A nanobody against the SRP19 protein: reading an interface one swap at a time

Some protein surfaces offer a binder one large greasy pocket. This one offers a patchwork. Lysines stand close to a few acidic residues, exposed aromatic and aliphatic side chains lie between them, and stretches of loop present bare backbone that can hydrogen-bond. A binder must cover the greasy parts, pair with the charges and satisfy the backbone, all at once.

The target is the signal recognition particle 19 kDa protein from Thermoprotei, part of the particle that helps deliver newly made proteins to membranes. The binder is a nanobody, which meets its target through three loops, CDR1, CDR2 and CDR3. Nothing here was measured: the structures and the effects on binding are all computed predictions. Residues are numbered sequentially along each chain.

Target sequence: MNFFPKRILWLSYFDPNIPRRLGRRIPKKSLIRRPRPEEILEACKSLGIKCEINKEKRYPRLWYQESFMITAYYDGKKTELIKSLLKILQNIIRK

Starting nanobody sequence: EVQLVESGGGLVQPGGSLRLSCAASGFPIELAQMSWVRQAPGKGLEWVSYISLFGSTINYADSVKGRFTISRDNSKNTLYLQMNSLRAEDTASYYCARVEYSPTDFSVWGQGTLVTVSS

Structure prediction before any mutation:
């Protein structure tokens, strides 16, 4: 029996209002706004993934903004995790 | 509502093959971590196989490696377990389960499908 490995994500990955060079990893128009931390946790729960938010850690290039660290316990590719979370977030954050 | 329904079990001779199906409803199967588990008569639950979101990671119990293959068809929202080279010790009720939070935590189970391997 194994625990799932940790995957480190940043809230900025999901921020449609920043350029990719500052950390965005979703298509620009895929969300109407940056998710709130609780919306990330809701999306994790919907996928059955344990997630933790660390508000004391900041994304280096966005230190002046609230770009929190997300620890997800998941045994798979980070890109697939981001894609899955985005699909759920699109339902939570509707226009 | 979230539901899982297993099918494809039956009586098979040693060395034979079966393909189990697990039809999911209420969620897209590609957005779930899924496992097969089994319970032999009078025994505890035994984890068999795991598949991650979109299938990038697949794991098997040592007892079934090389004989069983987990897969899914997202267009049919269905998980599969192809079982080859079956042995008497594979006799069990097989359940598909949605994995939550850790590899051994399951939130949703099917009713199971019985596989009997005997001559």
């Amino acid at each position: 029996m194994n625990f799932f490995p940790k995957r480190i994500l940043w809230l900025s990955y999901f921020d449609p209002n920043i350029p990719r060079r500052l950390g965005r990893r979703i298509p620009k128009k895929s969300l109407i706004r940056r998710p709130r931390p609780e919306e990330i946790l809701e999306a994790c729960k919907s996928l059955g993934i344990k997630c933790e938010i660390n508000k004391e850690k900041r994304y280096p290039r966005l230190w002046y903004q609230e770009s929190f660290m997300i620890t997800a316990y998941y045994d798979g590719k980070k890109t697939e995790l981001i894609k899955s979370l985005l699909k759920i977030l699109q339902n939570i954050i509707r226009k | 509502e979230v539901q899982l329904v297993e099918s494809g079990g039956g009586l098979v001779q040693p060395g034979g093959s079966l393909r189990l199906s697990c039809a999911a409803s209420g969620f897209p199967i590609e957005l779930a971590q899924m496992s097969w588990v089994r319970q032999a008569p009078g025994k505890g639950l035994e984890w068999v196989s795991y598949i991650s979101l979109f299938g990038s990671t697949i794991n098997y119990a040592d007892s079934v490696k090389g004989r069983f293959t987990i897969s899914r068809d997202n267009s049919k929202n269905t998980l599969y377990l192809q079982m080859n080279s079956l042995r008497a010790e594979d006799t069990a009720s097989y359940y598909c389960a949605r994995v939550e939070y850790s590899p051994t935590d399951f939130s949703v189970w099917g009713q199971g499908t019985l596989v009997t391997v005997s001559s």

In the starting model, the binder's CDR1 lay along a target helix, with E30 forming a salt bridge to K87 and L31 resting against L47, S84 and K87. CDR2 covered the target's Y74–K77 loop and the nearby E80. CDR3 reached the target's N-terminal residues N2, F3 and F4, and also G48–K50. Each round below changed one or two binder residues in the parent sequence, meaning the best design so far.

The first round made two swaps, L53→W and Y101→I. Scored against the parent sequence, the double variant was judged far worse in predicted binding, and the parent stood. L53, in CDR2, had lain against target Y74 and hydrogen-bonded to it through its own backbone. Y101, in CDR3, had shared a backbone-to-backbone hydrogen bond with G48 and covered G48, I49 and K50. Neither replacement could be placed with confidence. Isoleucine lacks tyrosine's aromatic ring and tryptophan is much bulkier than leucine, but the pair cannot show which change did the harm.

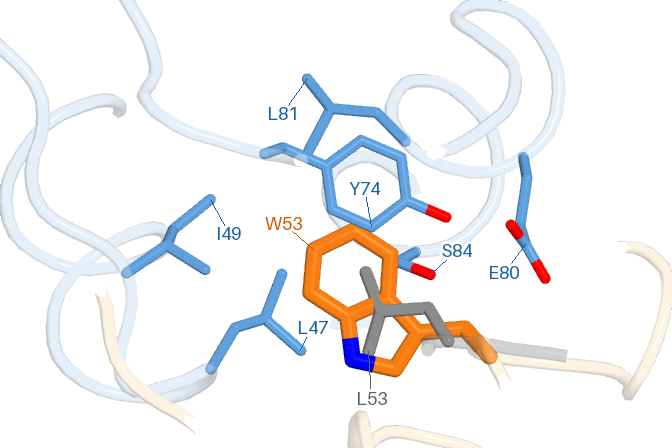
Binder swap L53→W, with the old side chain in gray, the new one in orange, and target residues including L47, Y74 and E80 in blue. These views use one predicted model apiece and draw its polar contacts as dashes; the discussion ignores those that don't recur across predictions.

The second round revisited both positions with L53→R and Y101→R. With these applied, contact with the target was predicted to weaken greatly, so the parent sequence was unchanged. Again the model gave no dependable position for either new side chain. Both arginines would bring positive charge to a surface that already holds K45 and K50 near G48, so repulsion is a plausible inference for Y101→R, though not a proven one.

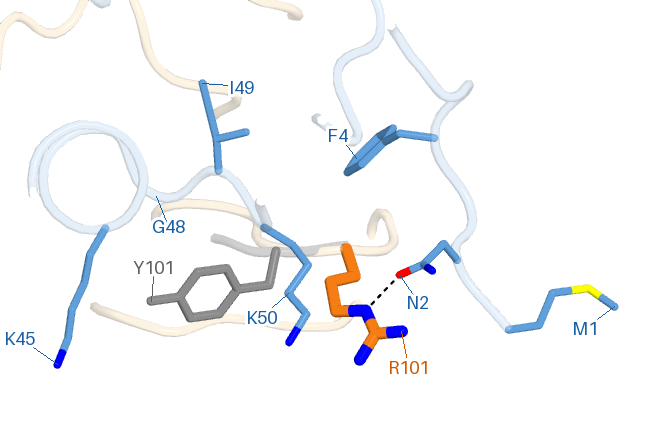
Binder swap Y101→R, shown with target residues K45, G48, I49 and K50 among its neighbors.

The third round paired S56→G in CDR2 with P103→R in CDR3. In a word, the prediction was worse, and by a wide margin; neither swap was kept. S56 had used its side chain to hydrogen-bond both to the backbone of K77 and to E80. P103 had nestled against N2, F3 and F4. Neither new residue was placed reliably. Glycine has no side chain with which to replace the serine's bonds, which may account for part of the loss, but the share due to P103→R stayed open.

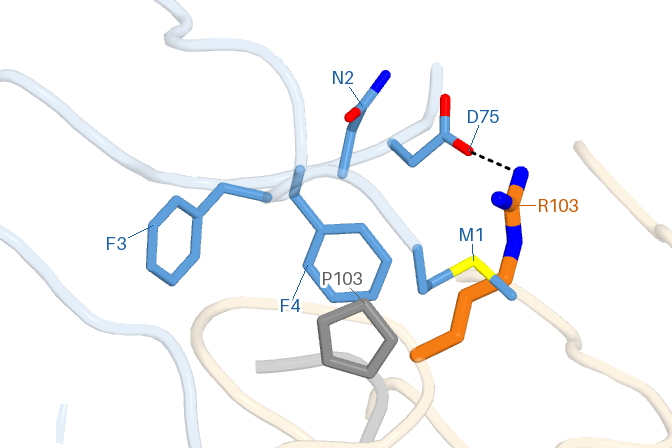
Binder swap P103→R, shown with target residues N2, F3, F4 and D75.

The fourth round made a single swap, E100→Q, in CDR3. Engineered into the parent sequence, it was predicted to tighten binding to the target, and it was carried forward. E100 had rested against G48; Q100 touched that glycine only lightly. The swap removes a negative charge while keeping nearly the same size and shape. The listed contacts do not explain the gain, since they became slighter, not richer.

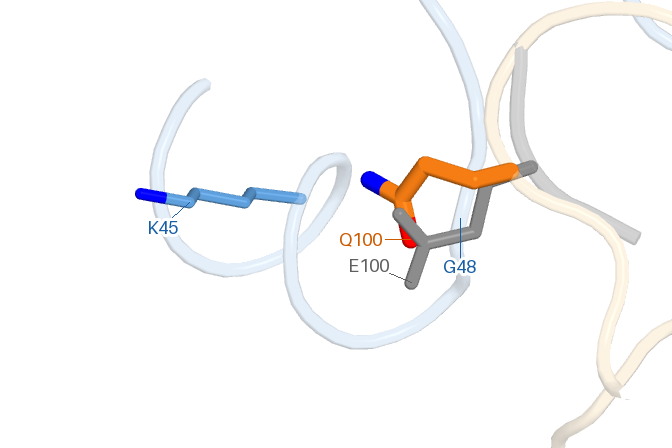
Binder swap E100→Q, shown with target residues K45 and G48.

The fifth round tested S56→Y alone, on the parent that now held Q100. Scored against it, the variant was judged far worse in predicted binding and was dropped. The serine's hydrogen bonds to the backbone of K77 and to E80 disappeared, leaving the tyrosine only resting against E80. Tyrosine also carries a hydroxyl, but on a much larger side chain, and the likely inference is that this spot has no room for the extra bulk.

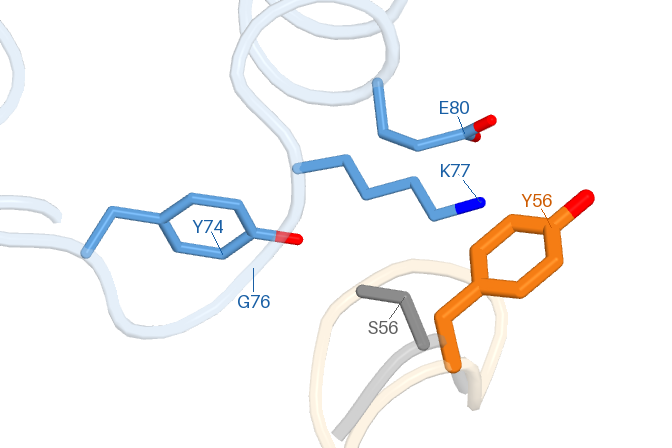
Binder swap S56→Y, shown with target residues Y74, G76, K77 and E80.

The sixth round combined two CDR2 swaps, Y50→F and L53→E. When they were applied, contact with the target was expected to weaken severely, and the parent sequence stayed in place. Y50 had lain against F4, while L53 had covered L47 and Y74 and kept its backbone hydrogen bond to Y74. Neither replacement settled into a trustworthy position. Glutamate puts a charge where leucine had met greasy surface, a reasonable suspect, although Y50→F was never separated from it.

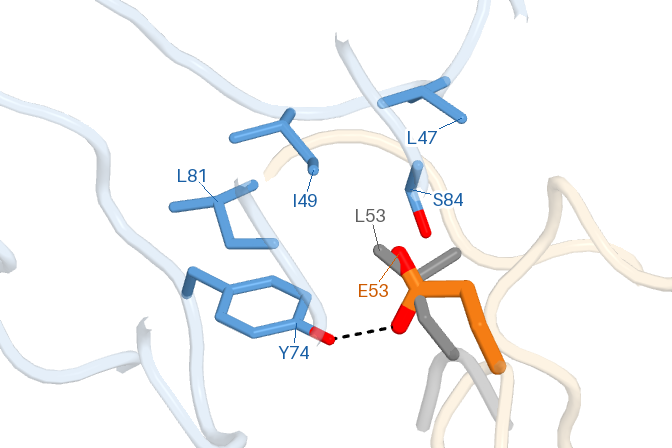
Binder swap L53→E, shown with target residues L47, I49, Y74 and L81 among its neighbors.

The seventh round joined S56→R to S102→H in CDR3. Summed up in a word, the pair was predicted to be worse, and it was not adopted. R56 gained a salt bridge with E80 but gave up the serine's hydrogen bonds and brought its positive charge close to that of K77. H102 lay against F3, where S102 had only grazed N2 and F4. One inference is that the new attraction to E80 did not pay for the repulsion from K77 and the lost bonds.

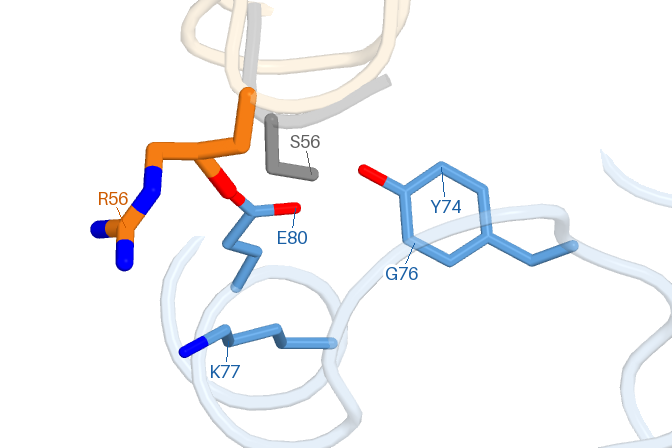
Binder swap S56→R, shown with target residues Y74, G76, K77 and E80.

The eighth round made L53→Q together with P103→R. Engineered into the parent sequence, the pair was predicted to loosen binding to the target by a large amount, so neither was kept. No firm position emerged for either residue. Glutamine is polar and suits the greasy side of L47 less well than leucine does, which may have contributed. P103→R had now been tried twice, each time beside a swap at another contact position, so its own effect was still hidden.

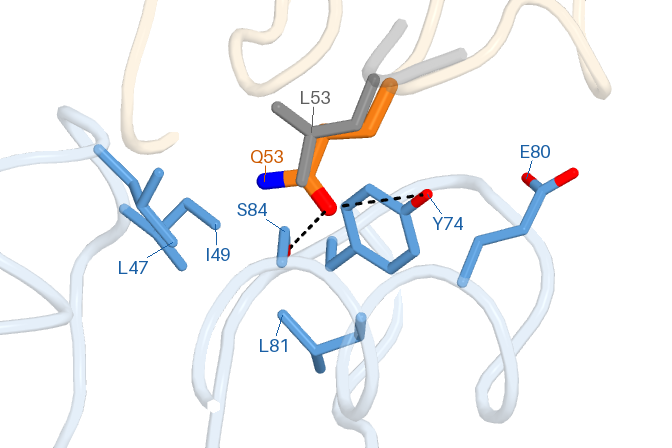
Binder swap L53→Q, shown with target residues L47, Y74, E80 and L81 among its neighbors.

The ninth round placed P103→R beside a different partner, S102→T. Scored against the parent sequence, this pair was judged better in predicted binding, and both swaps were carried forward. R103 formed a salt bridge with D75, shared a backbone-to-backbone hydrogen bond with N2, and still lay against N2 and F4. T102 now rested on F3. Q33 lost its contact with F4. The opposite charges of R103 and D75 offer a sensible reason for the gain, though the two swaps were not tested apart.

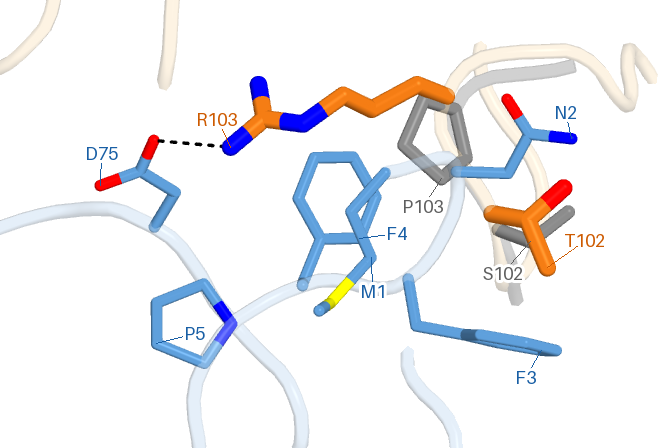
Binder swaps S102→T and P103→R, shown with target residues N2, F3, F4 and D75 among their neighbors.

The tenth round tried S52→V in CDR2 with T102→N in CDR3. With both applied, contact with the target was predicted to weaken greatly, and the parent sequence was retained. V52 touched D75 as well as Y74, and N102 moved from F3 to N2. Elsewhere, E30 lost its salt bridge with K87 and Y101 lost its backbone bond with G48. Those losses fit the poor result, but the contacts do not say which swap caused them.

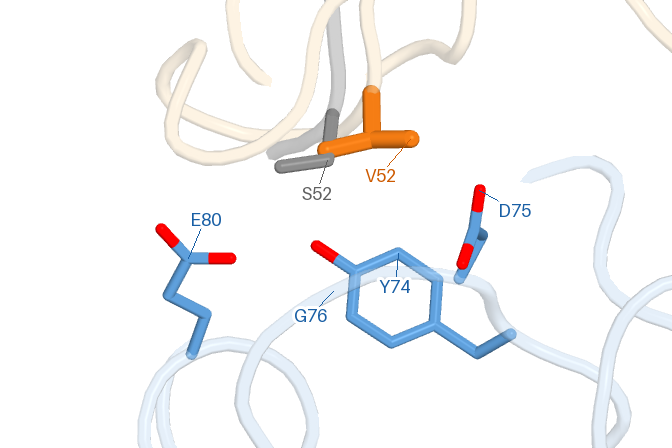
Binder swap S52→V, shown with target residues Y74, D75, G76 and E80.

The eleventh round made two conservative swaps, I29→L in CDR1 and T57→S in CDR2. In a word, the forecast was better, and both were carried forward. Residue 29 had no steady contact with the target before or after. T57 had hydrogen-bonded to the backbone of D75; S57 bonded to the side chain of D75 instead. Around them, L31 reached I88 and S52 gained a hydrogen bond to E80. Serine keeps the hydroxyl in a smaller side chain, which may suit this spot, but the credit belongs to the pair.

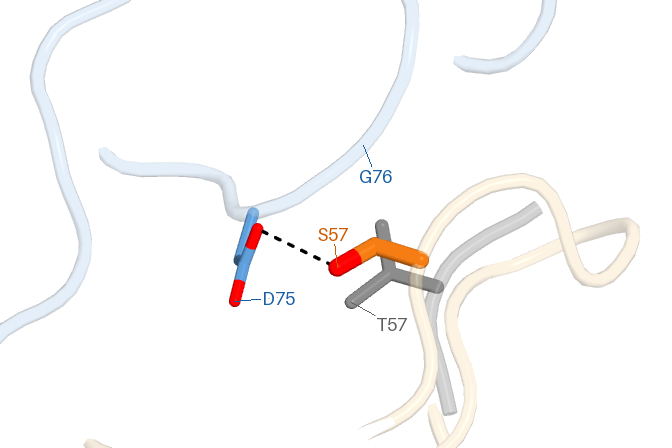
Binder swap T57→S, shown with target residues D75 and G76.

The twelfth round tested Y50→I with V99→I. Engineered into the parent sequence, the pair was predicted to loosen binding to the target, and it was set aside. Y50 had rested against F4 and D75 and hydrogen-bonded to the backbone of D75; I50 kept no steady contact. I99 still lay against F4, as V99 had. Isoleucine has neither an aromatic ring nor a hydroxyl, so the loss of Y50's contacts is the likelier explanation.

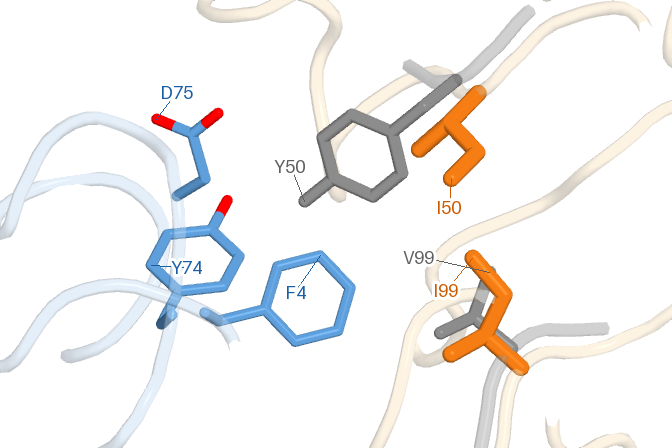
Binder swaps Y50→I and V99→I, shown with target residues F4, Y74 and D75.

The thirteenth round made E30→W in CDR1 and D105→E in CDR3. Scored against the parent sequence, the variant was judged about equivalent in predicted binding, so the parent was kept. E30 had paired with K87 and hydrogen-bonded to S84 through its backbone. W30 gave up both and spread over S84, K87 and I88 instead. Residue 105 touched nothing steadily in either form. A broad aromatic surface may have roughly made up for the lost charge pair.

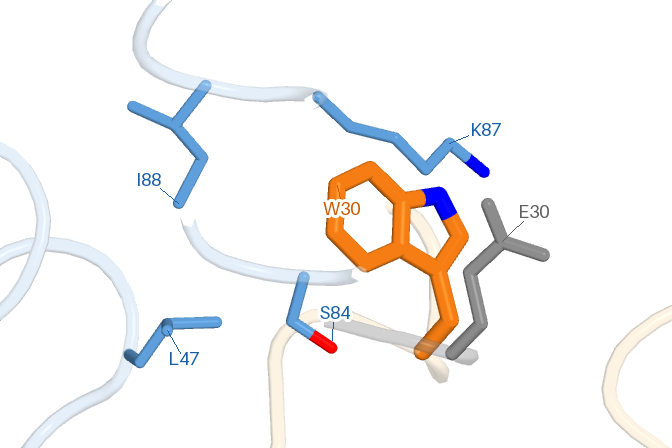
Binder swap E30→W, shown with target residues L47, S84, K87 and I88.

The fourteenth round combined S57→L with V99→Y. When they were applied, contact with the target was expected to weaken sharply, and neither swap was adopted. L57 lay against D75 and G76 but lost the serine's hydrogen bond to D75, and Y50 lost its contacts with D75 too. Y99 still met F4. Leucine cannot hydrogen-bond through its side chain, a likely handicap beside an acidic residue, though V99→Y may share the blame.

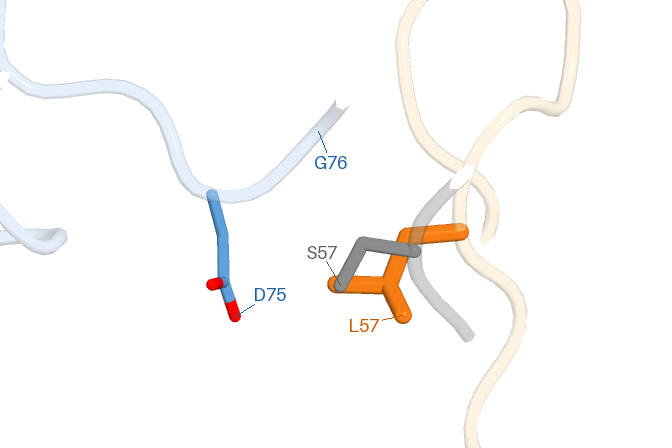
Binder swap S57→L, shown with target residues D75 and G76.

The fifteenth round paired L31→P in CDR1 with S57→V in CDR2. In a word, the prediction was worse, again by a large margin, and the parent sequence stood. P31 kept L47, S84 and K87 but lost I88. V57 touched D75 and G76 without the serine's hydrogen bond. E30 also lost its salt bridge with K87, and Y50 its bond to the backbone of D75. The missing hydroxyl at position 57 is one plausible cause; the proline is another.

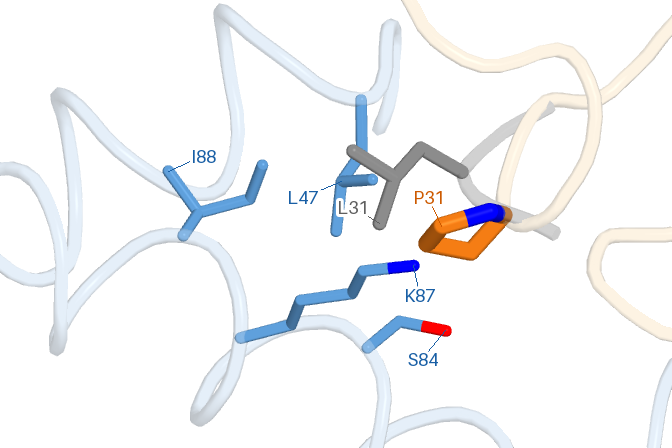
Binder swap L31→P, shown with target residues L47, S84, K87 and I88.

The sixteenth round tested S56→G by itself. Engineered into the parent sequence, it was predicted to loosen binding to the target greatly, and it was rejected. G56 kept the backbone hydrogen bond to E80 but lost the side-chain bonds to E80 and to the backbone of K77. F54 lost its own backbone bond to E80, while T104 gained contact with N2. With no partner to confuse the reading, the missing serine side chain is the natural explanation.

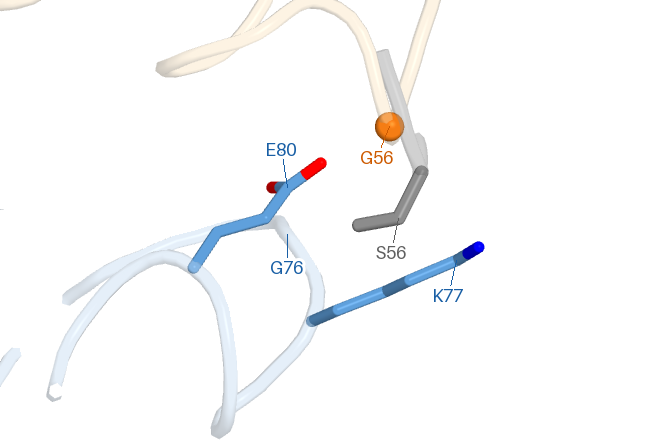
Binder swap S56→G, shown with target residues G76, K77 and E80.

The overall best was therefore the parent from the eleventh round, carrying I29→L, T57→S, E100→Q, S102→T and P103→R. It was predicted to bind far better than the starting design, with a confidently modelled interface.

Final nanobody sequence: EVQLVESGGGLVQPGGSLRLSCAASGFPLELAQMSWVRQAPGKGLEWVSYISLFGSSINYADSVKGRFTISRDNSKNTLYLQMNSLRAEDTASYYCARVQYTRTDFSVWGQGTLVTVSS

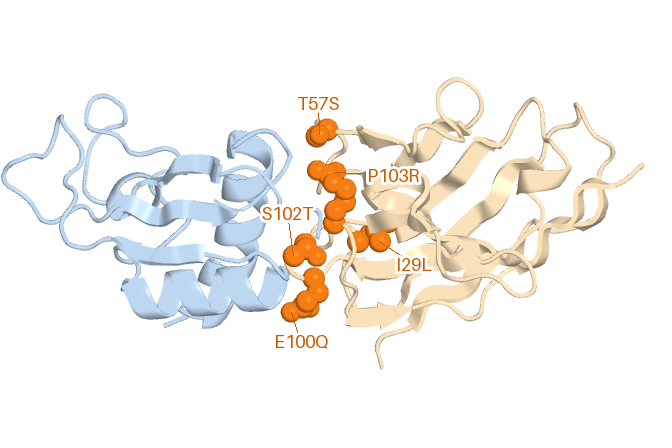
The whole final complex, with the target in pale blue, the binder in pale orange, and the side chains that differ from the start as orange spheres.

What does this target want from a binder? The predictions favor a small hydroxyl side chain at position 56 most clearly. S56 bonds to E80 and the backbone of K77, and glycine and tyrosine each failed there alone; arginine also lost, alongside another swap. Position 57 seems to follow the same rule: serine, in a winning pair, bonds to D75, while leucine and valine sat in losing pairs.

At position 53 the predictions favor leucine, facing Y74. Tryptophan, arginine, glutamate and glutamine all lost, though always in company. Tyrosine is the safer choice at position 50, near F4 and D75, and at position 101, over G48–K50, with the same caution. V99 against F4, S52 near Y74 and E80, and L31 along the helix are best left alone until their swaps are tested singly.

Position 103 appears to reward a positive charge that can reach D75, at least with threonine at 102. Glutamine is favored over glutamate at position 100, for reasons the contacts leave unclear. Position 30 looks tolerant: a glutamate paired with K87 and a broad tryptophan came out alike.

What to avoid follows from this: bulk or an empty space at 56, purely greasy side chains at 57, and positive charge set close to the target's lysines without enough in return.